# A nanobody interface on a TUG ubiquitin-like domain

The surface this nanobody covers combines a partly acidic helical face, neighbouring loops and a C-terminal stretch ending in tryptophan. It belongs to a TUG ubiquitin-like domain-containing protein from Neoptera. None of these binders has been made or assayed; all structures and binding effects are computed.

Target: MAGSKTIIVLAPNFKRQSVKVSPNTTILQILEEVCKKQDLNPEEYDIKHHNHVLDPSTIVRFSGLPNNAQLEMITSKKIRQESAITLGLQLESGSRPMGDFLPSGW

Starting binder: QVQLVETGGGLVQPGGSLRLSCTASGFTLSFYRTTWYRQAPGKQRELVAVIRGVGGGTNYTDSVRGRFTISRDNTKNMVYLQMNSLKPEDTAVYYCNVRNSDSWGQGTQVTVSS

Computed backbone of the complex, before any changes:
């Protein structure tokens, strides 16, 4: 019974993937397992629970996630930021936090 | 736990070399972009080098191009920064970062001094 739990992840193709986790499994490890099984690139995605994007470094023990928690994949922070720039939502600000936006080519 | 640890800094004379290491645990480095940054006292943190996850493409800021090389060892879950022809202006604390994270390690000090 090693404290295992099952997490359900809704992938972008709308299929649900069960992931068996331990208390020390990270959110990144959950993402990586789903992406391996569905031939997806983990760098392109984050994980959310309800309306909150989970911190990728969080471990299951501290996440507050119940057994059979329903998680959803969402496009990564990098892709969301690039899409906002493409749509012109980041007009002429001139300065951005280093951690939220990287120069083109990076 | 997700962790990045920077090592390999030190004191070196101008023209010397150092190799910095970024060791990851709790995730697989090769999936993700890894970026080296540096911060000198009283200055803003600046980009130095990047290695991309898929494809492994690299890029460098102009002041280090040709002198520094970023690389990755997937079997050890490590990223390196080989720094050659070091100059006093390279003196800084060096940090690695993955997935454009807001979470920063303690970094590793590089001091280039005669």
């Amino acid at each position: 019974m090693a404290g295992s739990k099952t997490i359900i992840v809704l992938a972008p193709n709308f299929k649900r993937q069960s992931v068996k986790v331990s208390p020390n499994t990270t959110i990144l490890q959950i993402l990586e397992e789903v992406c391996k099984k569905q031939d997806l690139n983990p760098e392109e995605y984050d994980i959310k629970h309800h309306n909150h994007v989970l911190d990728p470094s969080t471990i299951v023990r501290f996440s507050g996630l119940p057994n059979n928690a329903q998680l959803e994949m969402i496009t990564s922070k990098k892709i969301r930021q690039e899409s906002a720039i493409t749509l012109g939502l980041q007009l002429e600000s001139g300065s951005r936090p280093m951690g939220d936006f990287l120069p083109s080519g990076w | 736990q997700v962790q990045l640890v920077e090592t390999g800094g030190g004191l070196v004379q101008p023209g010397g070399s150092l190799r910095l290491s970024c060791t990851a645990s709790g995730f697989t480095l090769s999936f993700y972009r890894t970026t080296w940054y540096r911060q000198a006292p009283g200055k803003q943190r600046e980009l130095v080098a990047v290695i991309r996850g898929v494809g492994g493409g690299t890029n460098y800021t102009d002041s280090v191009r040709g002198r520094f090389t970023i690389s990755r060892d997937n079997t050890k879950n490590m990223v390196y920064l080989q720094m050659n022809s070091l100059k006093p202006e390279d003196t800084a604390v060096y940090y690695c970062n993955v997935r454009n994270s807001d979470s920063w390690g303690q970094g590793t000090q590089v001091t280039v001094s005669s």

Numbering is sequential along each chain, not by an antibody scheme. Every swap is in the binder, and each step is compared with the running best.

## The helical face and the terminal tryptophan

In step 1, the S30→E, S103→Q variant, modelled with the target, is seemingly a stronger binder. Binder position 30 has no steady contact before or after, while the longer Q103 newly grazes target D55 and S57. The pose also shifts, so neither swap can take the credit alone. Both are carried forward.

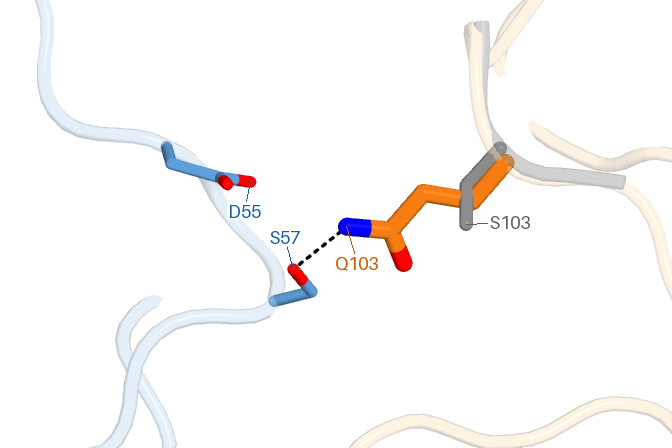
S103→Q beside target D55 and S57, with the old side chain gray, the new one orange and target residues blue. Each close-up shows one of several predicted models, with close polar atoms joined by dashes; a bond that most other predictions lack is treated as absent in the text.

Under Y32→F and R33→I in step 2, the interface is predicted to become much weaker, with no reliable placement of the binder. Binder Y32 lies against target L28, E32, P42 and E43 and hydrogen-bonds to E32, while binder R33 forms a salt bridge with target E43. Removing the hydroxyl and the positive charge plausibly leaves these glutamates short of partners.

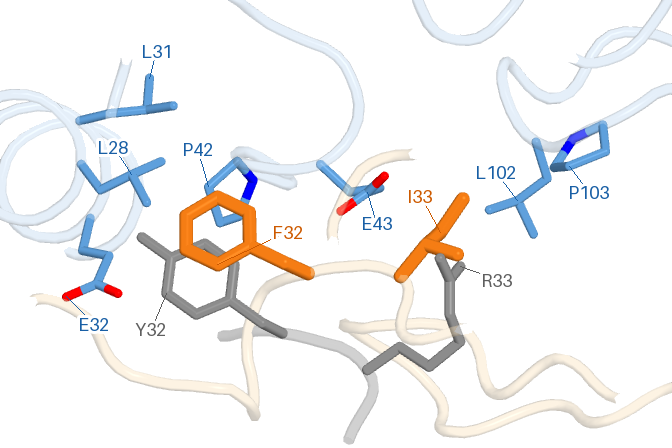
Y32→F and R33→I with target L28, E32, P42, E43 and L102.

Against the running best, step 3's T28→N and V50→F likely lose heavily on binding, and the pose becomes uncertain. Binder T28 hydrogen-bonds to target E32 through both backbone and side chain, and binder V50 rests on target W106. Asparagine may miss that bonding geometry, or phenylalanine may crowd the tryptophan.

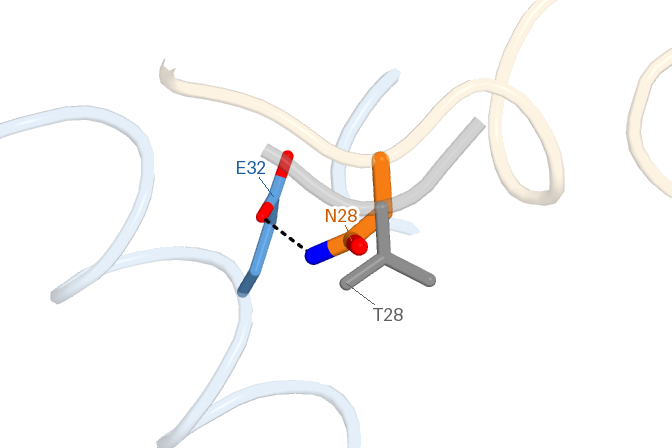
T28→N beside target E32.

Step 4, G26→T with T28→H, sharply weakens predicted affinity and leaves the binder's position unresolved. The backbone of binder G26 hydrogen-bonds to target T26, perhaps in a conformation that branched threonine cannot easily adopt. The accompanying histidine also replaces a partner of target E32, so the cause is ambiguous.

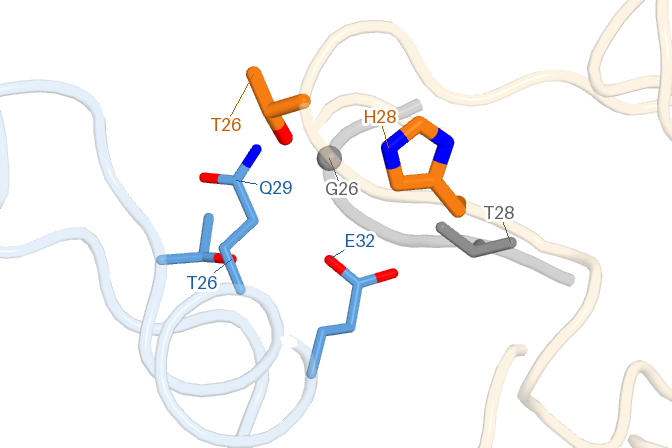
G26→T and T28→H with target T26, Q29 and E32.

Step 5's Y32→K and R52→Y are worth a look, because they greatly impair modelled binding, yielding no dependable complex. Lysine could complement the target's glutamates but lacks the broad ring of binder Y32. Tyrosine in turn may not reproduce binder R52's hydrogen bond to the target G105 backbone or its contact with target W106.

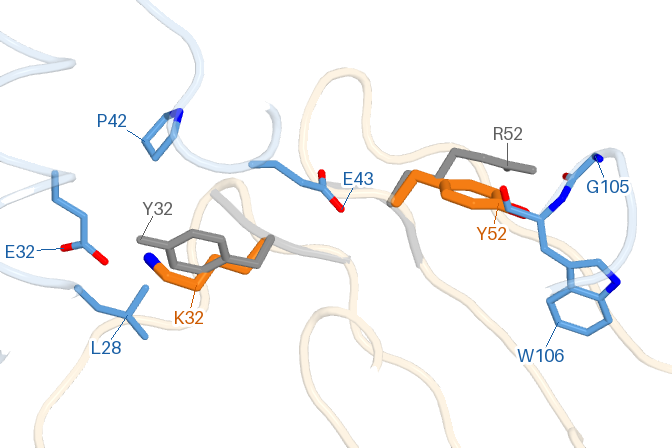
Y32→K and R52→Y, laid onto the earlier design's pose, with target L28, E32, E43, G105 and W106.

In step 6, the predicted effect of Y32→F and G53→V on binding is strongly negative, and no convincing pose emerges. The hydroxyl that bonds to target E32 is again removed, and valine adds bulk where binder G53 skims target E43. Two losses sharing Y32→F suggest that the hydroxyl matters, without proving it.

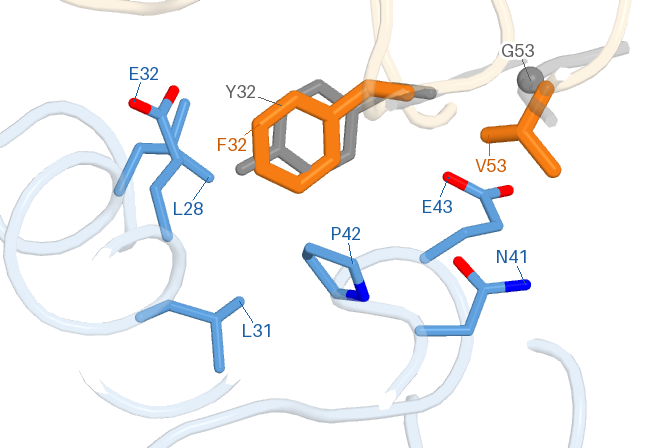
Y32→F and G53→V with target E32, N41, P42 and E43.

The V50→I, G53→N variant of step 7 is seemingly a weaker binder in the model, and its placement is doubtful. Both swaps enlarge small residues, one against target W106 and the other near target E43. Together with steps 3 and 6, this suggests little spare room at one or both sites.

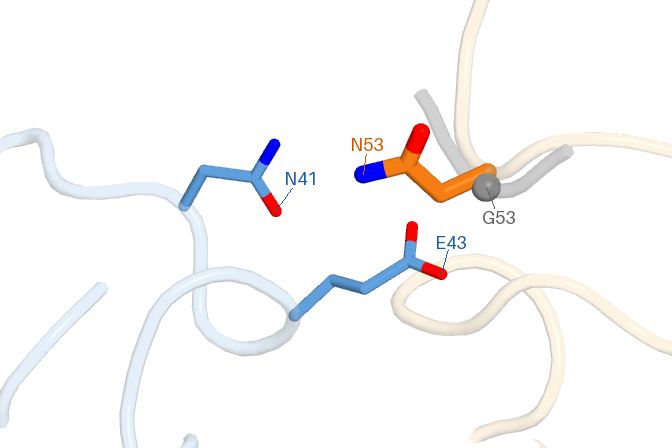
G53→N, laid onto the earlier design's pose, with target N41 and E43.

## CDR3 and the CDR1 side chains

Under F31→Y and D102→N in step 8, the interface is expected to become stronger. Binder Y31 keeps the phenylalanine's contacts with target E32 and P42. Binder position 102 trades contact with target P97 for a light touch on target D100, and binder N100 gains contact with target L102. Removing a negative charge near an aspartate may help, though neither swap is isolated. Both join the running best.

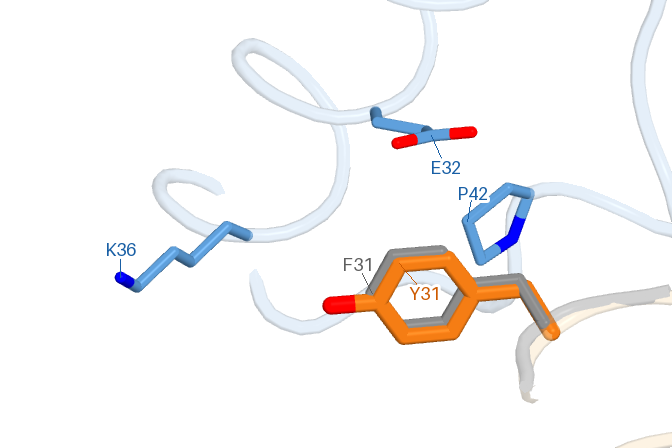
F31→Y with target E32, K36 and P42.

Against this running best, step 9's N100→V and N102→G likely lose on binding. Binder N100 hydrogen-bonds to the backbone of target G99 and D100, which a valine side chain cannot do. The pose shifts: binder V100 meets target L28, binder G102 forms a backbone bond with target R96, and binder R99 leaves target L28 while bonding to target E43 and S76. The new contacts apparently do not compensate.

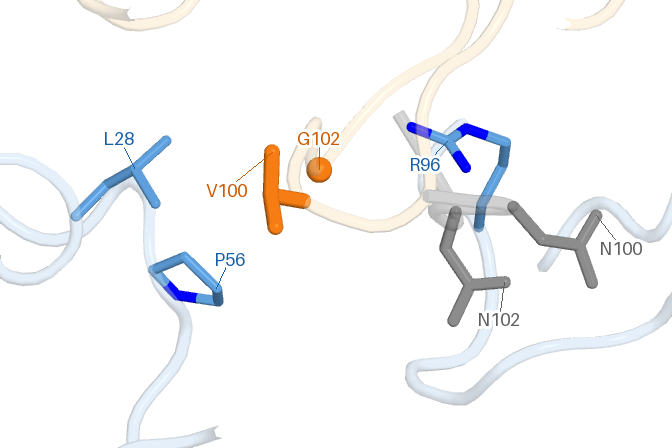
N100→V and N102→G, with the old binder laid onto the new pose, near target L28, P56 and R96.

Step 10, T28→H with T35→Y, lowers predicted affinity. Binder H28 preserves the hydrogen bonding to target E32 and adds packing against it, while binder position 35 has no steady contact either way. The contacts do not explain this loss.

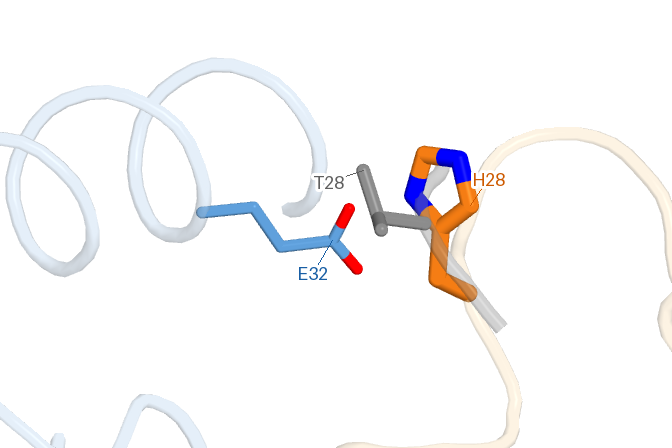
T28→H beside target E32.

Step 11's Y31→N and Q103→H merit a look, because they severely impair computed binding and leave the pose in doubt. Asparagine removes the ring lying against target E32 and P42. Histidine may fail to reproduce the hydrogen bond that binder Q103 now makes with target S57.

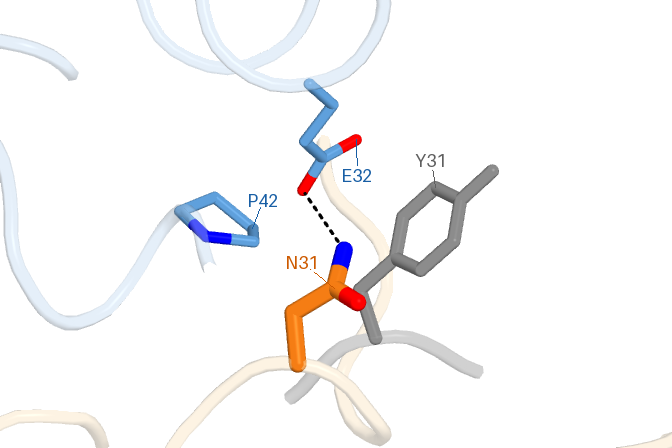
Y31→N with target E32 and P42.

## The target's loops and C-terminal stretch

In step 12, the modelled effect of G26→A and N59→D on binding is strongly negative, with no settled arrangement of the two chains. Even a methyl group might disturb the backbone bond from binder G26 to target T26. Binder N59 touches target W106 and bonds to the target G105 backbone, and aspartate lacks its hydrogen-bond donor.

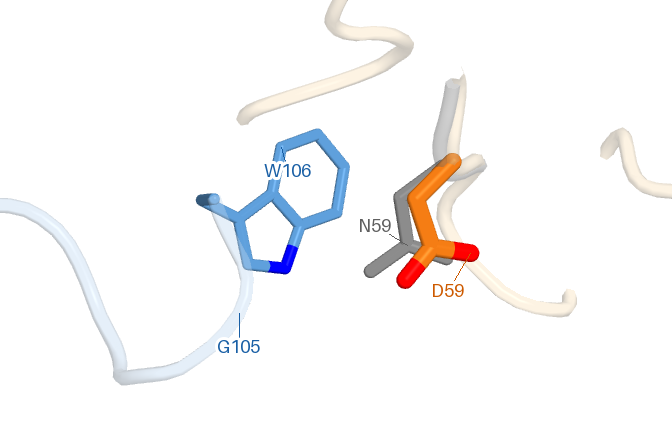
N59→D, laid onto the earlier design's pose, with target G105 and W106.

The G26→D, F27→S variant of step 13 is seemingly a far weaker binder, which the model cannot place reliably. Besides replacing the glycine next to target T26, it removes the binder ring that covers target L28. A small, polar serine probably offers that leucine little hydrophobic contact.

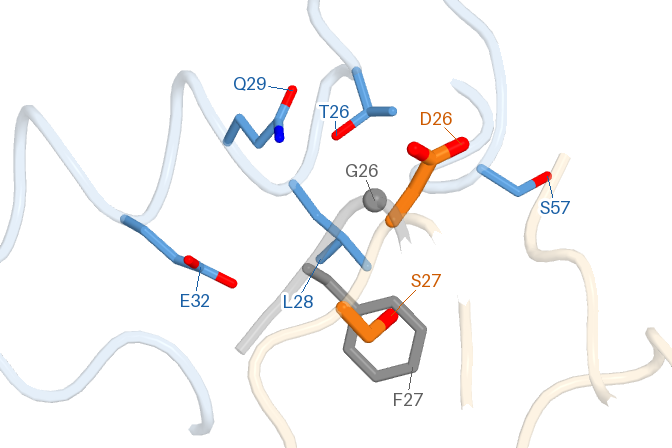
G26→D and F27→S, laid onto the earlier design's pose, with target T26, L28, Q29 and E32.

Under N100→I and N102→K in step 14, the interface is predicted to become much weaker, and the pose is unclear. Lysine might seem a good partner for target D100, but isoleucine cannot supply binder N100's side-chain bonds to the target backbone. As in step 9, a branched hydrophobic residue here accompanies a loss.

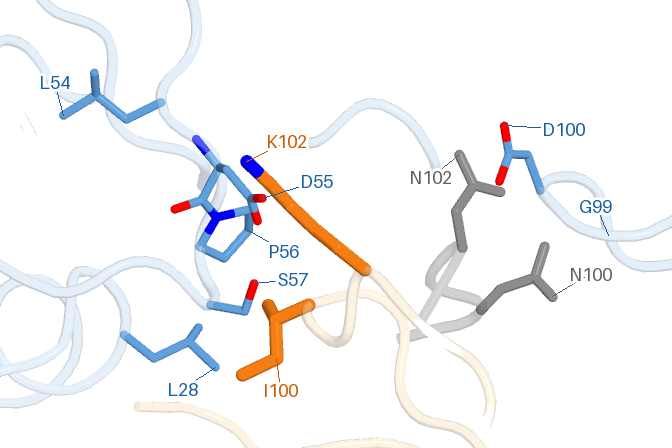
N100→I and N102→K, laid onto the earlier design's pose, with target L28, D55, G99 and D100.

Against the running best, step 15's G26→H and Y31→M likely lose by a wide margin on binding, without a trustworthy pose. Histidine adds bulk at the backbone contact with target T26. Flexible methionine may cover target E32 and P42 less well than a flat ring does.

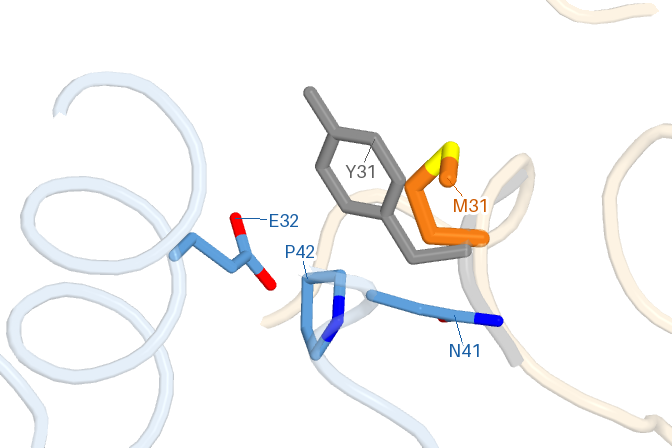
Y31→M, laid onto the earlier design's pose, with target E32, N41 and P42.

Step 16, N59→L with R99→N, greatly weakens expected affinity and leaves the binding mode undetermined. Leucine gives up the side-chain hydrogen bond to target G105. Binder R99 touches target L28, bonds to the target Y45 backbone and forms a salt bridge with target D46, a span that short, neutral asparagine is unlikely to match.

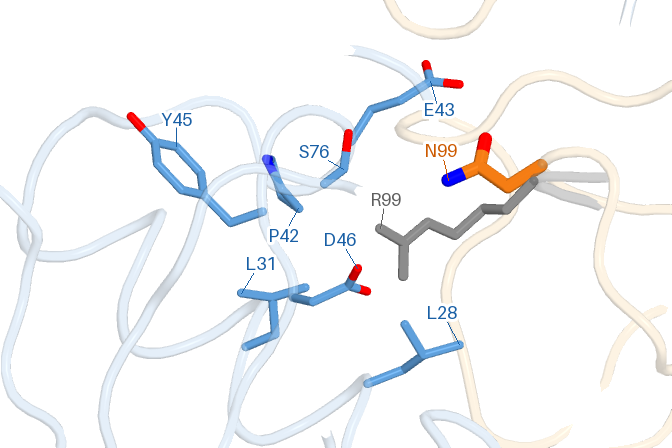
R99→N, laid onto the earlier design's pose, with target L28, E43, Y45 and D46.

Step 17's T35→L and S101→V are worth a look, because they greatly improve modelled binding. Neither binder position had a steady contact; now L35 brushes target L102 and W106, and V101 brushes target L28. Binder R33 gains packing against target E43 and I79 and a bond to the target W106 backbone, and no longer sits close to the like-charged target K78. Binder R99 loses its contacts with target L28 and Y45. The gain may owe as much to this rearrangement as to the light hydrophobic contacts, and both swaps are carried forward.

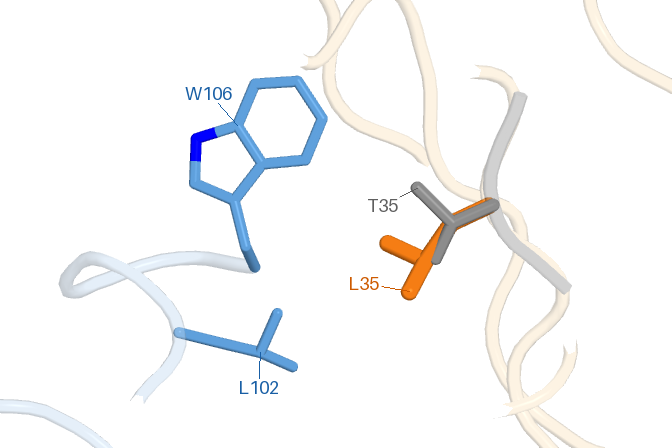
T35→L with target L102 and W106.

In step 18, the predicted effect of G26→S and F27→Y on binding is strongly negative, with no secure pose. Serine may disturb the backbone bond to target T26, or tyrosine may bring an unwelcome hydroxyl near target L28.

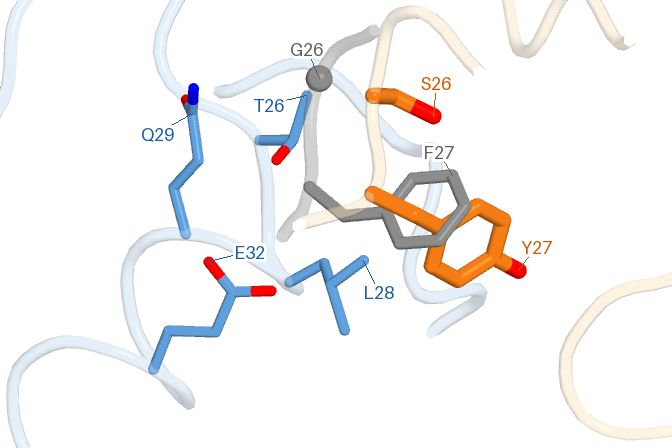
G26→S and F27→Y with target T26, L28, Q29 and E32.

## The interface as a whole

The best design comes from step 17 and carries S30→E, F31→Y, T35→L, S101→V, D102→N and S103→Q. Its modelled interface is confident, and it is predicted to bind far better than the start.

Final binder: QVQLVETGGGLVQPGGSLRLSCTASGFTLEYYRTLWYRQAPGKQRELVAVIRGVGGGTNYTDSVRGRFTISRDNTKNMVYLQMNSLKPEDTAVYYCNVRNVNQWGQGTQVTVSS

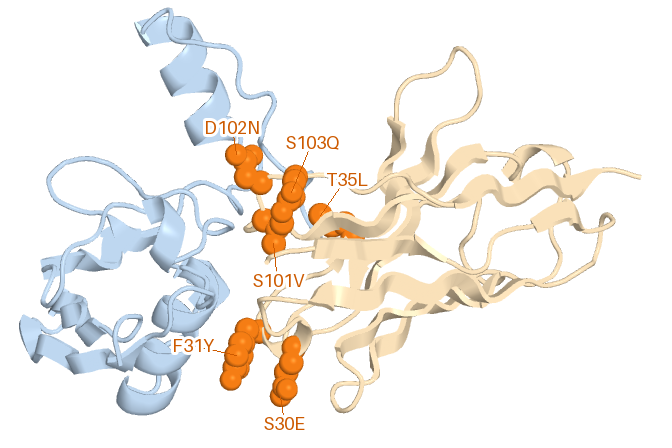
The final complex, with the target pale blue, the binder pale orange and side chains that differ from the start as orange spheres.

Because the swaps come in pairs, advice about single positions is an inference. On the helical face, the predictions favor binder rings at F27, Y31 and Y32 to cover target L28 and P42, hydroxyls at binder T28 and Y32 for target E32, and binder R33's positive charge for target E43.

Around the target's C-terminal stretch, they favor hydrophobic binder residues of moderate size at L35, L47 and V50, with binder R52 and N59 donating hydrogen bonds to the target backbone. In CDR3, they favor a long R99, which finally lies along target K78, I79, D100 and L102, a polar N100, now bonded to the target E43 backbone, a small hydrophobic V101 and a neutral N102.

The predictions argue against replacing binder G26 or G53, enlarging V50, removing the CDR1 rings, or stripping hydrogen-bond donors that face the target's glutamates and backbone.